Nanobody design against a bacterial glutaredoxin family protein

The target is a bacterial protein of the glutaredoxin family, a group of small redox proteins.

Target sequence: MPEVTVYTTSTCPWCSKLKSFLKEEGISFTEVNVGEDPEAARRMVKLTGQRSVPVTTIDEQIIIGYDPDGIRAALADVEAGES

The binder is a 126-residue nanobody (VHH), numbered sequentially along its chain and not by an antibody scheme.

Starting design: QVQLQESGGGLVMTGGSLRLSCAVSGRTSSIDTMAWFRQAPGKEREFVSGMLLEGGNTYSADSVKDRFTISRDKTKNTVYLQMNSLKPEDTAVYYCAAGNLGSTVISLNRRRYDYWGQGTQVTVSS

Modelled complex:
Amino acid sequence: MPEVTVYTTSTCPWCSKLKSFLKEEGISFTEVNVGEDPEAARRMVKLTGQRSVPVTTIDEQIIIGYDPDGIRAALADVEAGES
Amino acid sequence: QVQLQESGGGLVMTGGSLRLSCAVSGRTSSIDTMAWFRQAPGKEREFVSGMLLEGGNTYSADSVKDRFTISRDKTKNTVYLQMNSLKPEDTAVYYCAAGNLGSTVISLNRRRYDYWGQGTQVTVSS
Repeated sequence: MPEVTVYTTSTCPWCSKLKSFLKEEGISFTEVNVGEDPEAARRMVKLTGQRSVPVTTIDEQIIIGYDPDGIRAALADVEAGES
Repeated sequence: QVQLQESGGGLVMTGGSLRLSCAVSGRTSSIDTMAWFRQAPGKEREFVSGMLLEGGNTYSADSVKDRFTISRDKTKNTVYLQMNSLKPEDTAVYYCAAGNLGSTVISLNRRRYDYWGQGTQVTVSS
């Protein structure tokens, strides 16, 4: 199963919309709220190169911002696998 | 229908700098992400640095992120890789790649990129 992580803040409307999209699609994900944790924010920047939320990682792919189509494409690519 | 042409490779001493260029032509409206990969002899082609063409966000591999910078000249349809503080382990053929991944997606996976240049050799001597 692909490893999906979403970096968010509590006051981010697009983060809320993204989480709703993932739930509606039945996609399991780990949420990392970086808004009240400077250490988590630094880890997000180190891992993803991004300073703004939402950021979604799916294995080797980094999706910046709210992009349901990008998330679907990344999941399809991972699930197709390498043969 | 996208063509990529790398240039700027060559021989340089350890600690030196090079700037690679990737000229993009053809149906450029169909790509949204570009990246540099490199391949050393006997190794797999590996991700170096990538960029979203819209918005300009970038991501670079940990091994190069303090030394290499990807950038773009929007007026010339050209993407650059500025390589500073070069080391012998940076010796490789460097490839420019492009794809339609989604306007917000950068991938470390070479299979996500449909268009590739011919490569340019970078050799860093001690």

The site centers on the target's strand Q61–I64, flanked by loop residues Q50, E60 and D67 and helix residues T48 and D77. The binder's CDR3 pairs with this stretch through backbone hydrogen bonds, from T104, I106 and L108 to target I64, I62 and E60 respectively. CDR2 lies against target T48, Q50, I62 and I64.

All structures and changes in binding described here come from computation, not experiment. Each mutant is made from, and compared with, the best design so far, called the working design. Substitutions always refer to the binder.

Mutant 1. N57L/L108Y changes both loops. In CDR2, N57 hydrogen-bonds to target Q50 and packs against target I64; in CDR3, L108 makes the backbone bond to target E60. Predicted binding is greatly reduced, and no reliable pose emerges. Leucine cannot supply the side-chain hydrogen bond and tyrosine needs more room, so either could be responsible.

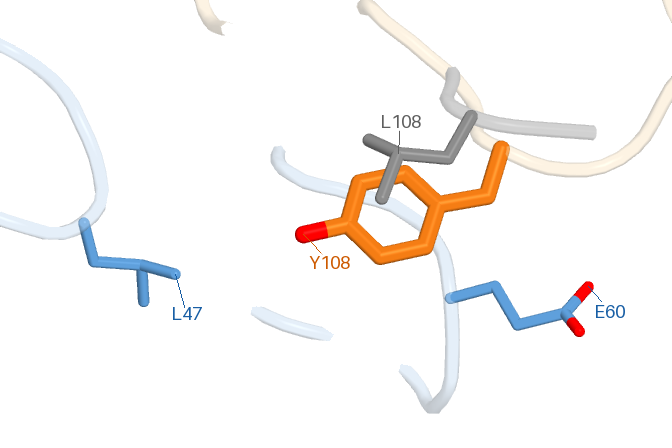
L108Y near target L47 and E60, with the old side chain gray, the new one orange and target residues blue, as in all close-ups. These views use one predicted model apiece and draw its polar contacts as dashes; a bond that most other predictions lack is treated as absent in the text.

Mutant 2. N57D replaces the amide that bonds to target Q50 with a carboxylate of similar shape. Predicted binding is essentially unchanged, and the working design stays. D57 rests against target Q50 and I64 without the hydrogen bond. Binder T58 also loses its bond to Q50 and Y59 its contact with target T48, while L108 gains contact with target E60. The fit of a short polar side chain may matter more than that particular bond.

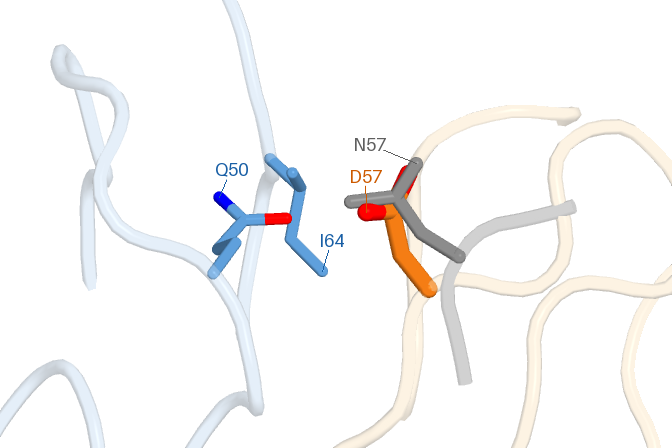
N57D with target Q50 and I64.

Mutant 3. G102D adds a charged side chain at a CDR3 position that has no consistent target contact. The predicted effect is strongly negative, with no dependable placement of the binder. The loop may need glycine's flexibility, or the aspartate may be repelled by acidic target residues such as D67.

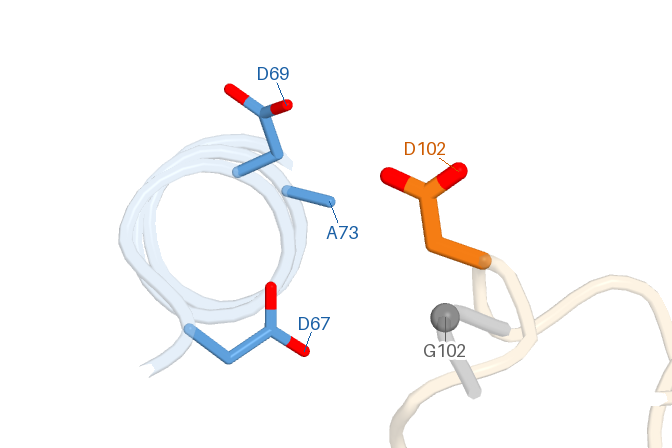
G102D with target D67, D69 and A73.

Mutant 4. N57R puts a long, positive side chain where asparagine meets target Q50 and I64. Predicted binding is weaker, and the pose is uncertain. Since aspartate is tolerated, arginine may simply be too large for this spot.

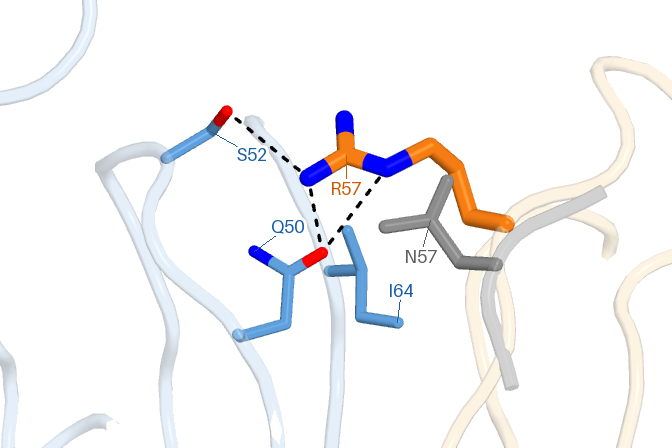
N57R with target Q50, S52 and I64.

Mutant 5. I106F alters the middle of the paired CDR3 stretch, where isoleucine contributes a backbone bond to target I62. Predicted binding is improved. F106 keeps that bond and also packs against target I62 and I64, probably covering a hydrophobic patch that isoleucine reaches poorly. This becomes the working design.

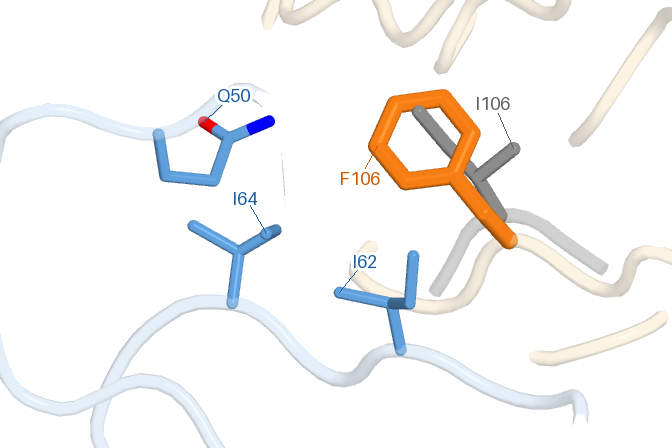
I106F with target Q50, I62 and I64.

Mutant 6. L101G/L108F removes a CDR3 side chain that grazes target A73 and enlarges the residue paired with target E60. Predicted binding is much weaker, and no convincing complex forms. Glycine could loosen the loop or the ring could crowd its neighbors; the two effects cannot be separated.

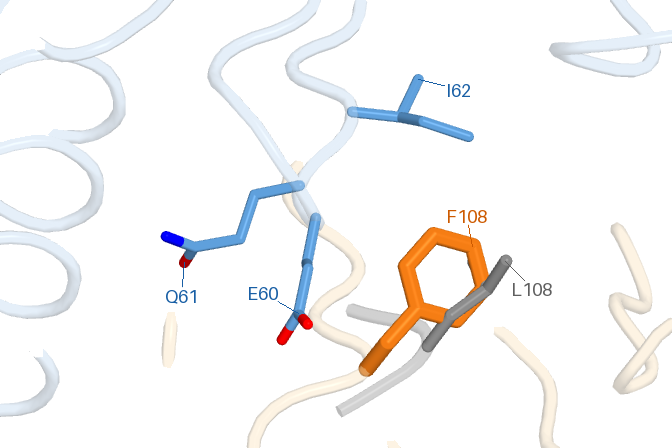
L108F with target E60, Q61 and I62.

Mutant 7. N57L/S107A removes two polar groups, from N57, bonded to target Q50, and from S107, which lies against target Q61. The pair is predicted to be harmful. L57 only brushes target Q50 and I64, A107 only brushes target E60 and Q61, and binder T58 loses its backbone bond to Q50. Looser contact in both loops is a plausible cause.

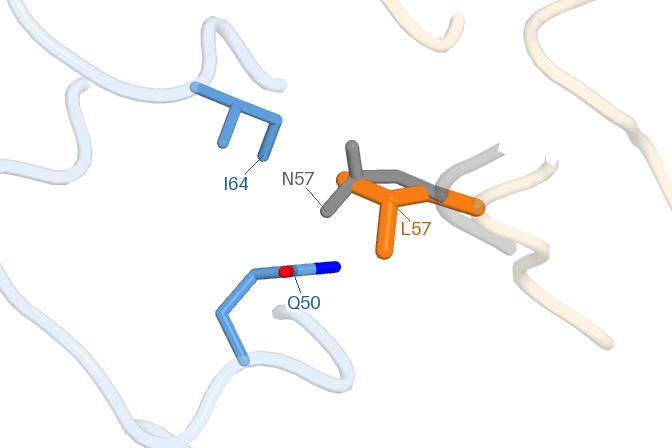
N57L with target Q50 and I64.

Mutant 8. R111K keeps the positive charge of a CDR3 residue that just reaches target G81. Predicted binding is reduced. K111 makes no lasting target contact. So small a contact change hardly explains the result, though arginine's longer reach and extra hydrogen-bond donors may matter.

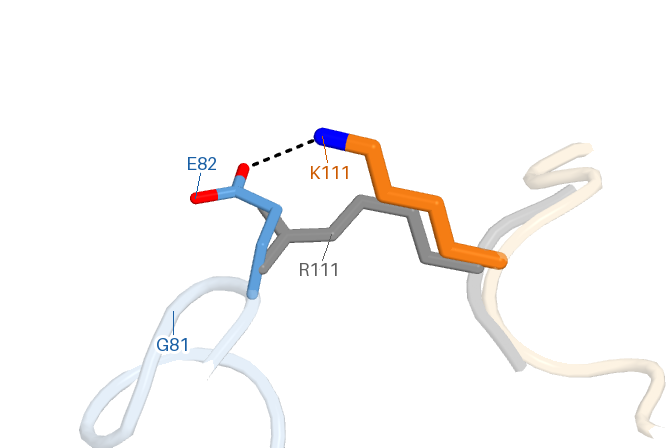
R111K with target G81 and E82.

Mutant 9. N57T/T104G changes the partner of target Q50 along with CDR3's T104, which pairs with the backbone of target I64, hydrogen-bonds to target D67 and packs against both. Predicted binding is sharply reduced, leaving no trustworthy pose. Glycine has no hydroxyl to offer D67, a likely cost, although T57 may contribute.

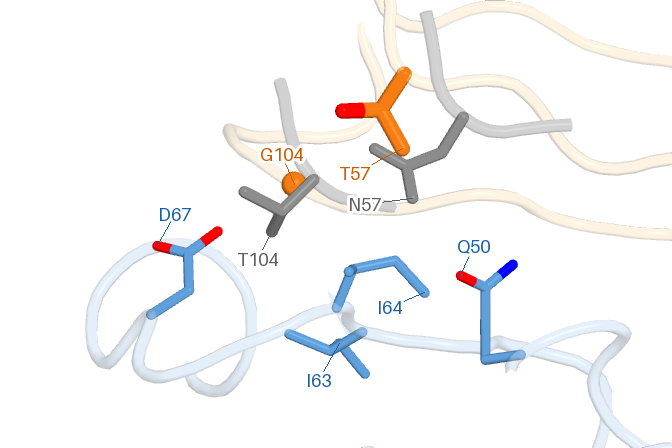
T104G and N57T with target Q50, I63, I64 and D67.

Mutant 10. L108Y is made alone, at the residue whose backbone bonds to target E60. It is predicted to be very harmful, and the binder finds no clear position. In these surroundings the larger ring apparently cannot be accommodated, which could also account for mutants 1 and 6.

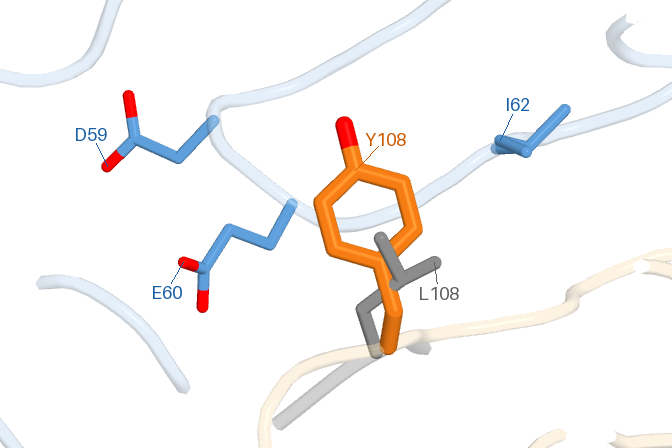
L108Y with target D59, E60 and I62.

Mutant 11. T104P/S107T changes the threonine bonded to target I64 and D67 and the serine lying against target Q61. The predicted effect is large and negative, with no reliable pose. Proline lacks both a backbone NH and a hydroxyl, so it probably disrupts the pairing, but the extra methyl at 107 is not tested separately.

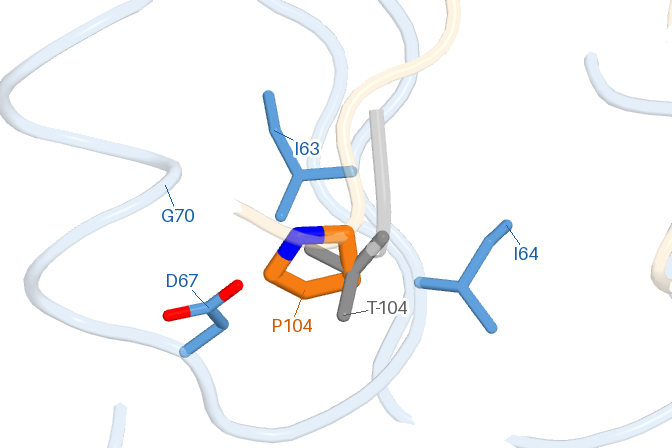
T104P, laid onto the working design's pose, with target I63, I64, D67 and G70.

Mutant 12. T104W swaps the small hydroxyl-bearing residue at target I64 and D67 for a bulky aromatic one. Predicted binding is weaker, and the placement becomes doubtful. Tryptophan probably fits poorly and cannot reproduce the short hydrogen bond to D67.

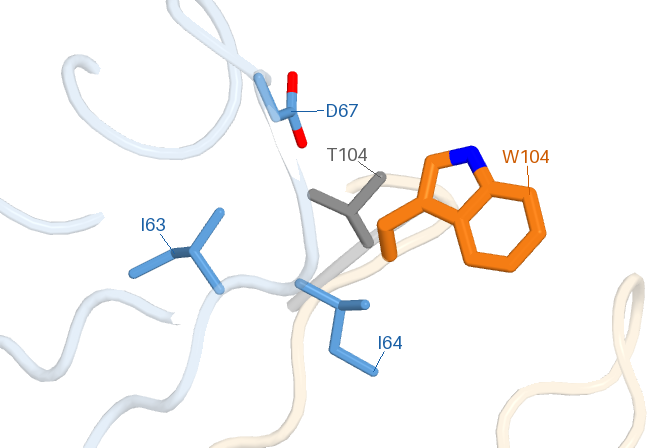
T104W with target I63, I64 and D67.

Mutant 13. Y59V/L108Y shrinks a CDR2 residue and enlarges the CDR3 partner of target E60. In the working design, Y59 hydrogen-bonds to the backbone of target L47 and packs against target L47, T48 and I62. Predicted binding is stronger, and both substitutions are carried forward. Y108 now makes the bond to L47 and packs against I62 while keeping its pairing with E60. V59 settles against target T48 and G49. Binder N109 gains a hydrogen bond to E60, and V105 loses its packing on target I63. Because L108Y alone is predicted to be very harmful, the likely explanation is that two tyrosines compete for one space, which valine at 59 frees.

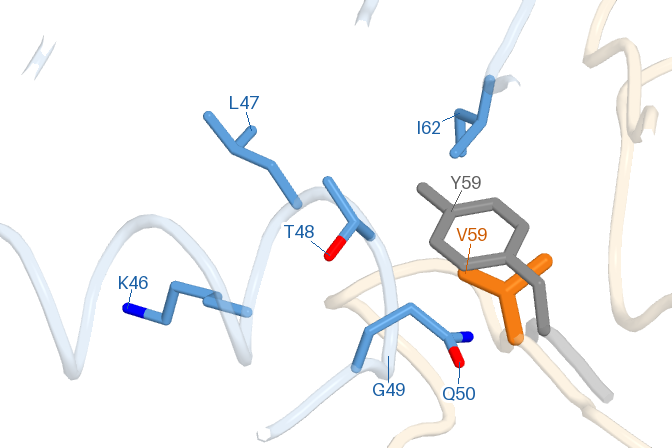
Y59V with target K46, L47, T48, G49, Q50 and I62.

Mutant 14. L52I/V59P changes two CDR2 residues: L52 lightly touches target I64, and V59 sits against target T48 and G49. Predicted binding is far weaker, with no credible pose. Proline may distort the backbone beside the Q50-binding residues, though the new branching at 52 could also interfere.

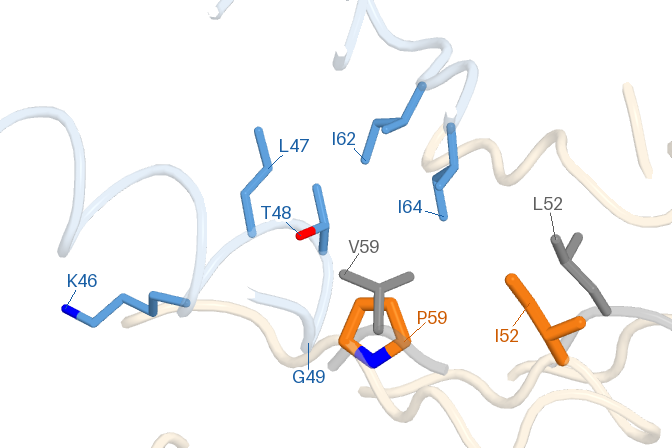
V59P and L52I with target K46, L47, T48, G49, I62 and I64.

Mutant 15. V105Y/N109F places two aromatic rings in CDR3. V105 skims target Q61, I62, I63 and G70, while N109 contacts and hydrogen-bonds to target E60. Predicted binding is greatly reduced. Y105 spreads over target Q61, I63, G70, A73 and A74 and bonds to D77, and F109 reaches target Q61, D77, V78, G81 and E82. The pose shifts, however, and binder N57 and T58 lose their bonds to target Q50, while V59 leaves target T48. The new contacts seem to come at the expense of the CDR2 grip and N109's bond to E60.

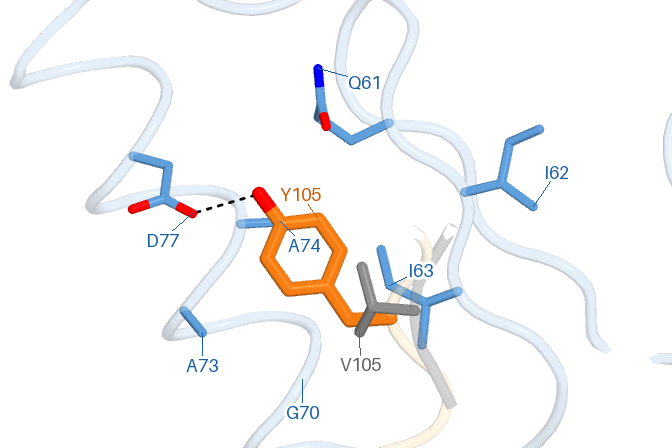
V105Y with target Q61, I62, I63, G70, A73, A74 and D77.

Mutant 16. T104S removes a methyl group from the residue bonded to target I64 and D67. The substitution is predicted to be harmless but no real gain, so threonine stays. S104 keeps both bonds and adds another to the I64 backbone. Together with the other variants at 104, this suggests that a small side chain with a hydroxyl is what counts.

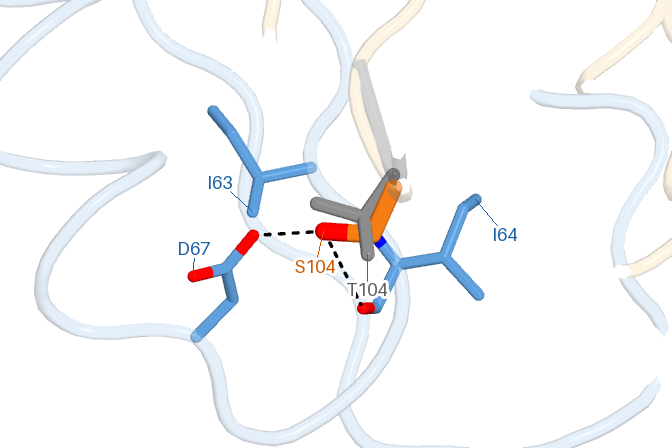
T104S with target I63, I64 and D67.

Mutant 17. V105T/F106L changes adjacent CDR3 residues. V105 has only glancing contact with the target strand and G70, whereas F106 pairs with target I62 and packs against I62 and I64. The predicted effect is positive, and this becomes the working design. T105 remains peripheral, and L106 keeps the phenylalanine's contacts. Binder L52 and N57 now pack against target I64, and V59 against target I62, although binder T104 loses its packing on I64 and framework D62 its salt bridge to target K46. The smaller leucine may let CDR2 close in, but the gain belongs to the pair.

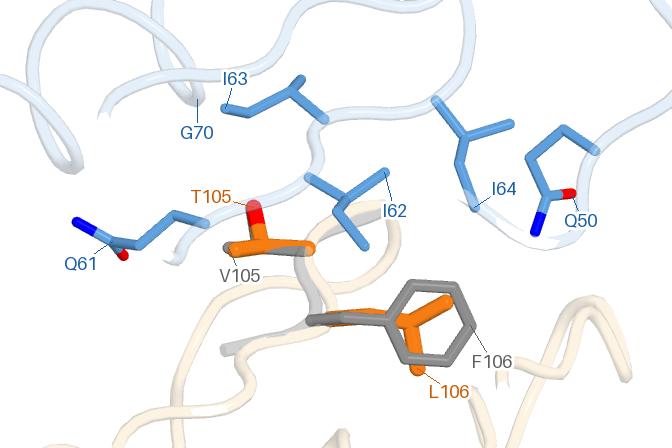
F106L and V105T with target Q50, Q61, I62, I63, I64 and G70.

Mutant 18. L106V/Y108H shortens two residues that pack against target I62. L106 also covers target I64, and Y108 bonds to the backbones of target L47 and E60. Predicted binding is much weaker, and no stable pose is found. Valine probably covers the isoleucines poorly, and histidine may fall short of L47.

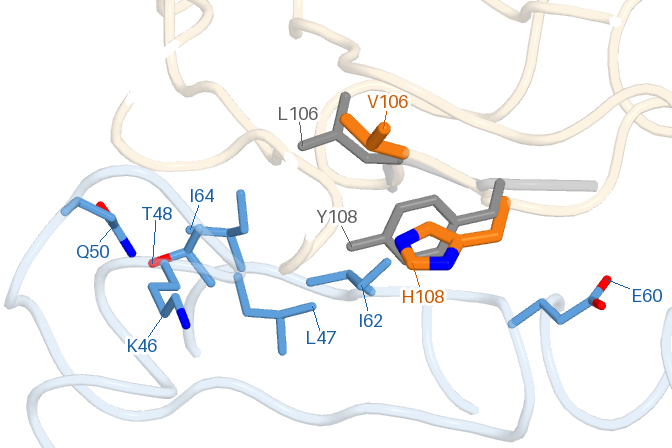
Y108H and L106V with target K46, L47, T48, Q50, E60, I62 and I64.

Mutant 19. L52F/Y108N enlarges the CDR2 residue resting on target I64 and replaces the tyrosine that spans target L47, E60 and I62. The combination is predicted to be very harmful, again without a dependable pose. Asparagine probably leaves the tyrosine's space empty, and phenylalanine may crowd I64.

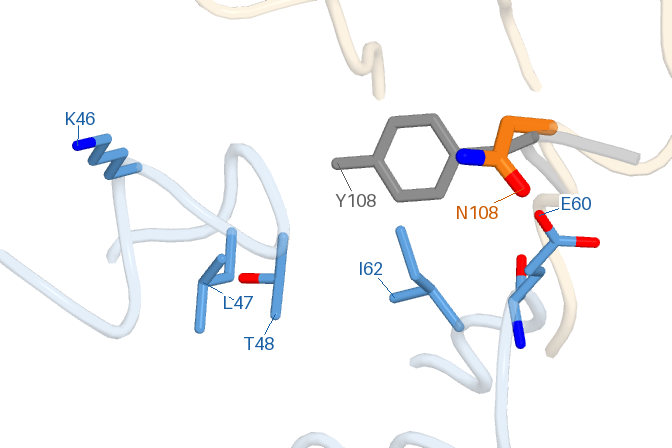
Y108N, laid onto the working design's pose, with target K46, L47, T48, E60 and I62.

The best design overall is mutant 17, which differs from the start by Y59V/V105T/I106L/L108Y. Its predicted binding is much stronger than the starting design's, and its interface is modelled with confidence.

Final design: QVQLQESGGGLVMTGGSLRLSCAVSGRTSSIDTMAWFRQAPGKEREFVSGMLLEGGNTVSADSVKDRFTISRDKTKNTVYLQMNSLKPEDTAVYYCAAGNLGSTTLSYNRRRYDYWGQGTQVTVSS

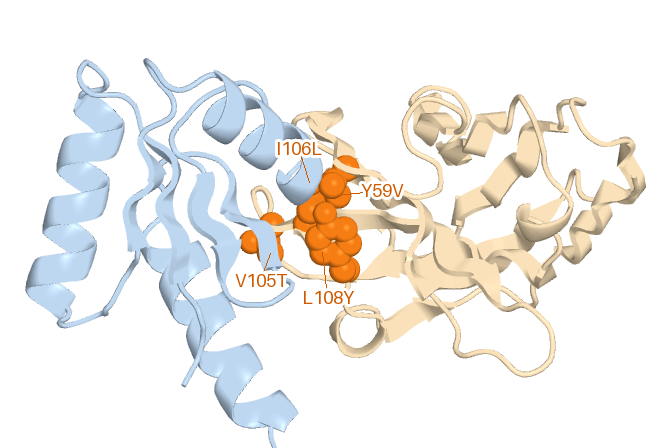
The final complex, with the target pale blue, the binder pale orange and side chains that differ from the start as orange spheres.

The predictions favor a binder whose CDR3 pairs with the target backbone at I64, I62 and E60 through positions 104, 106 and 108. Position 104 suits threonine or serine, with a hydroxyl for target D67. Position 106 suits leucine or phenylalanine over the hydrophobic target I62 and I64. Tyrosine at 108 reaches the backbone of target L47, but is favored only alongside a smaller residue at 59, here valine.

Around this core, the predictions favor leucine at binder 52 against target I64 and a short polar residue at 57, asparagine or aspartate, beside target Q50. In the final model, binder S107 and N109 hydrogen-bond to target E60, and R111 and R112 form salt bridges with target D77. Single substitutions argue against aspartate at 102, arginine at 57, tryptophan at 104 and lysine at 111. Paired substitutions, with less certain blame, argue against proline at 59 or 104, shortening 106 and 108, and aromatic rings at 105 and 109 that add contacts while displacing CDR2.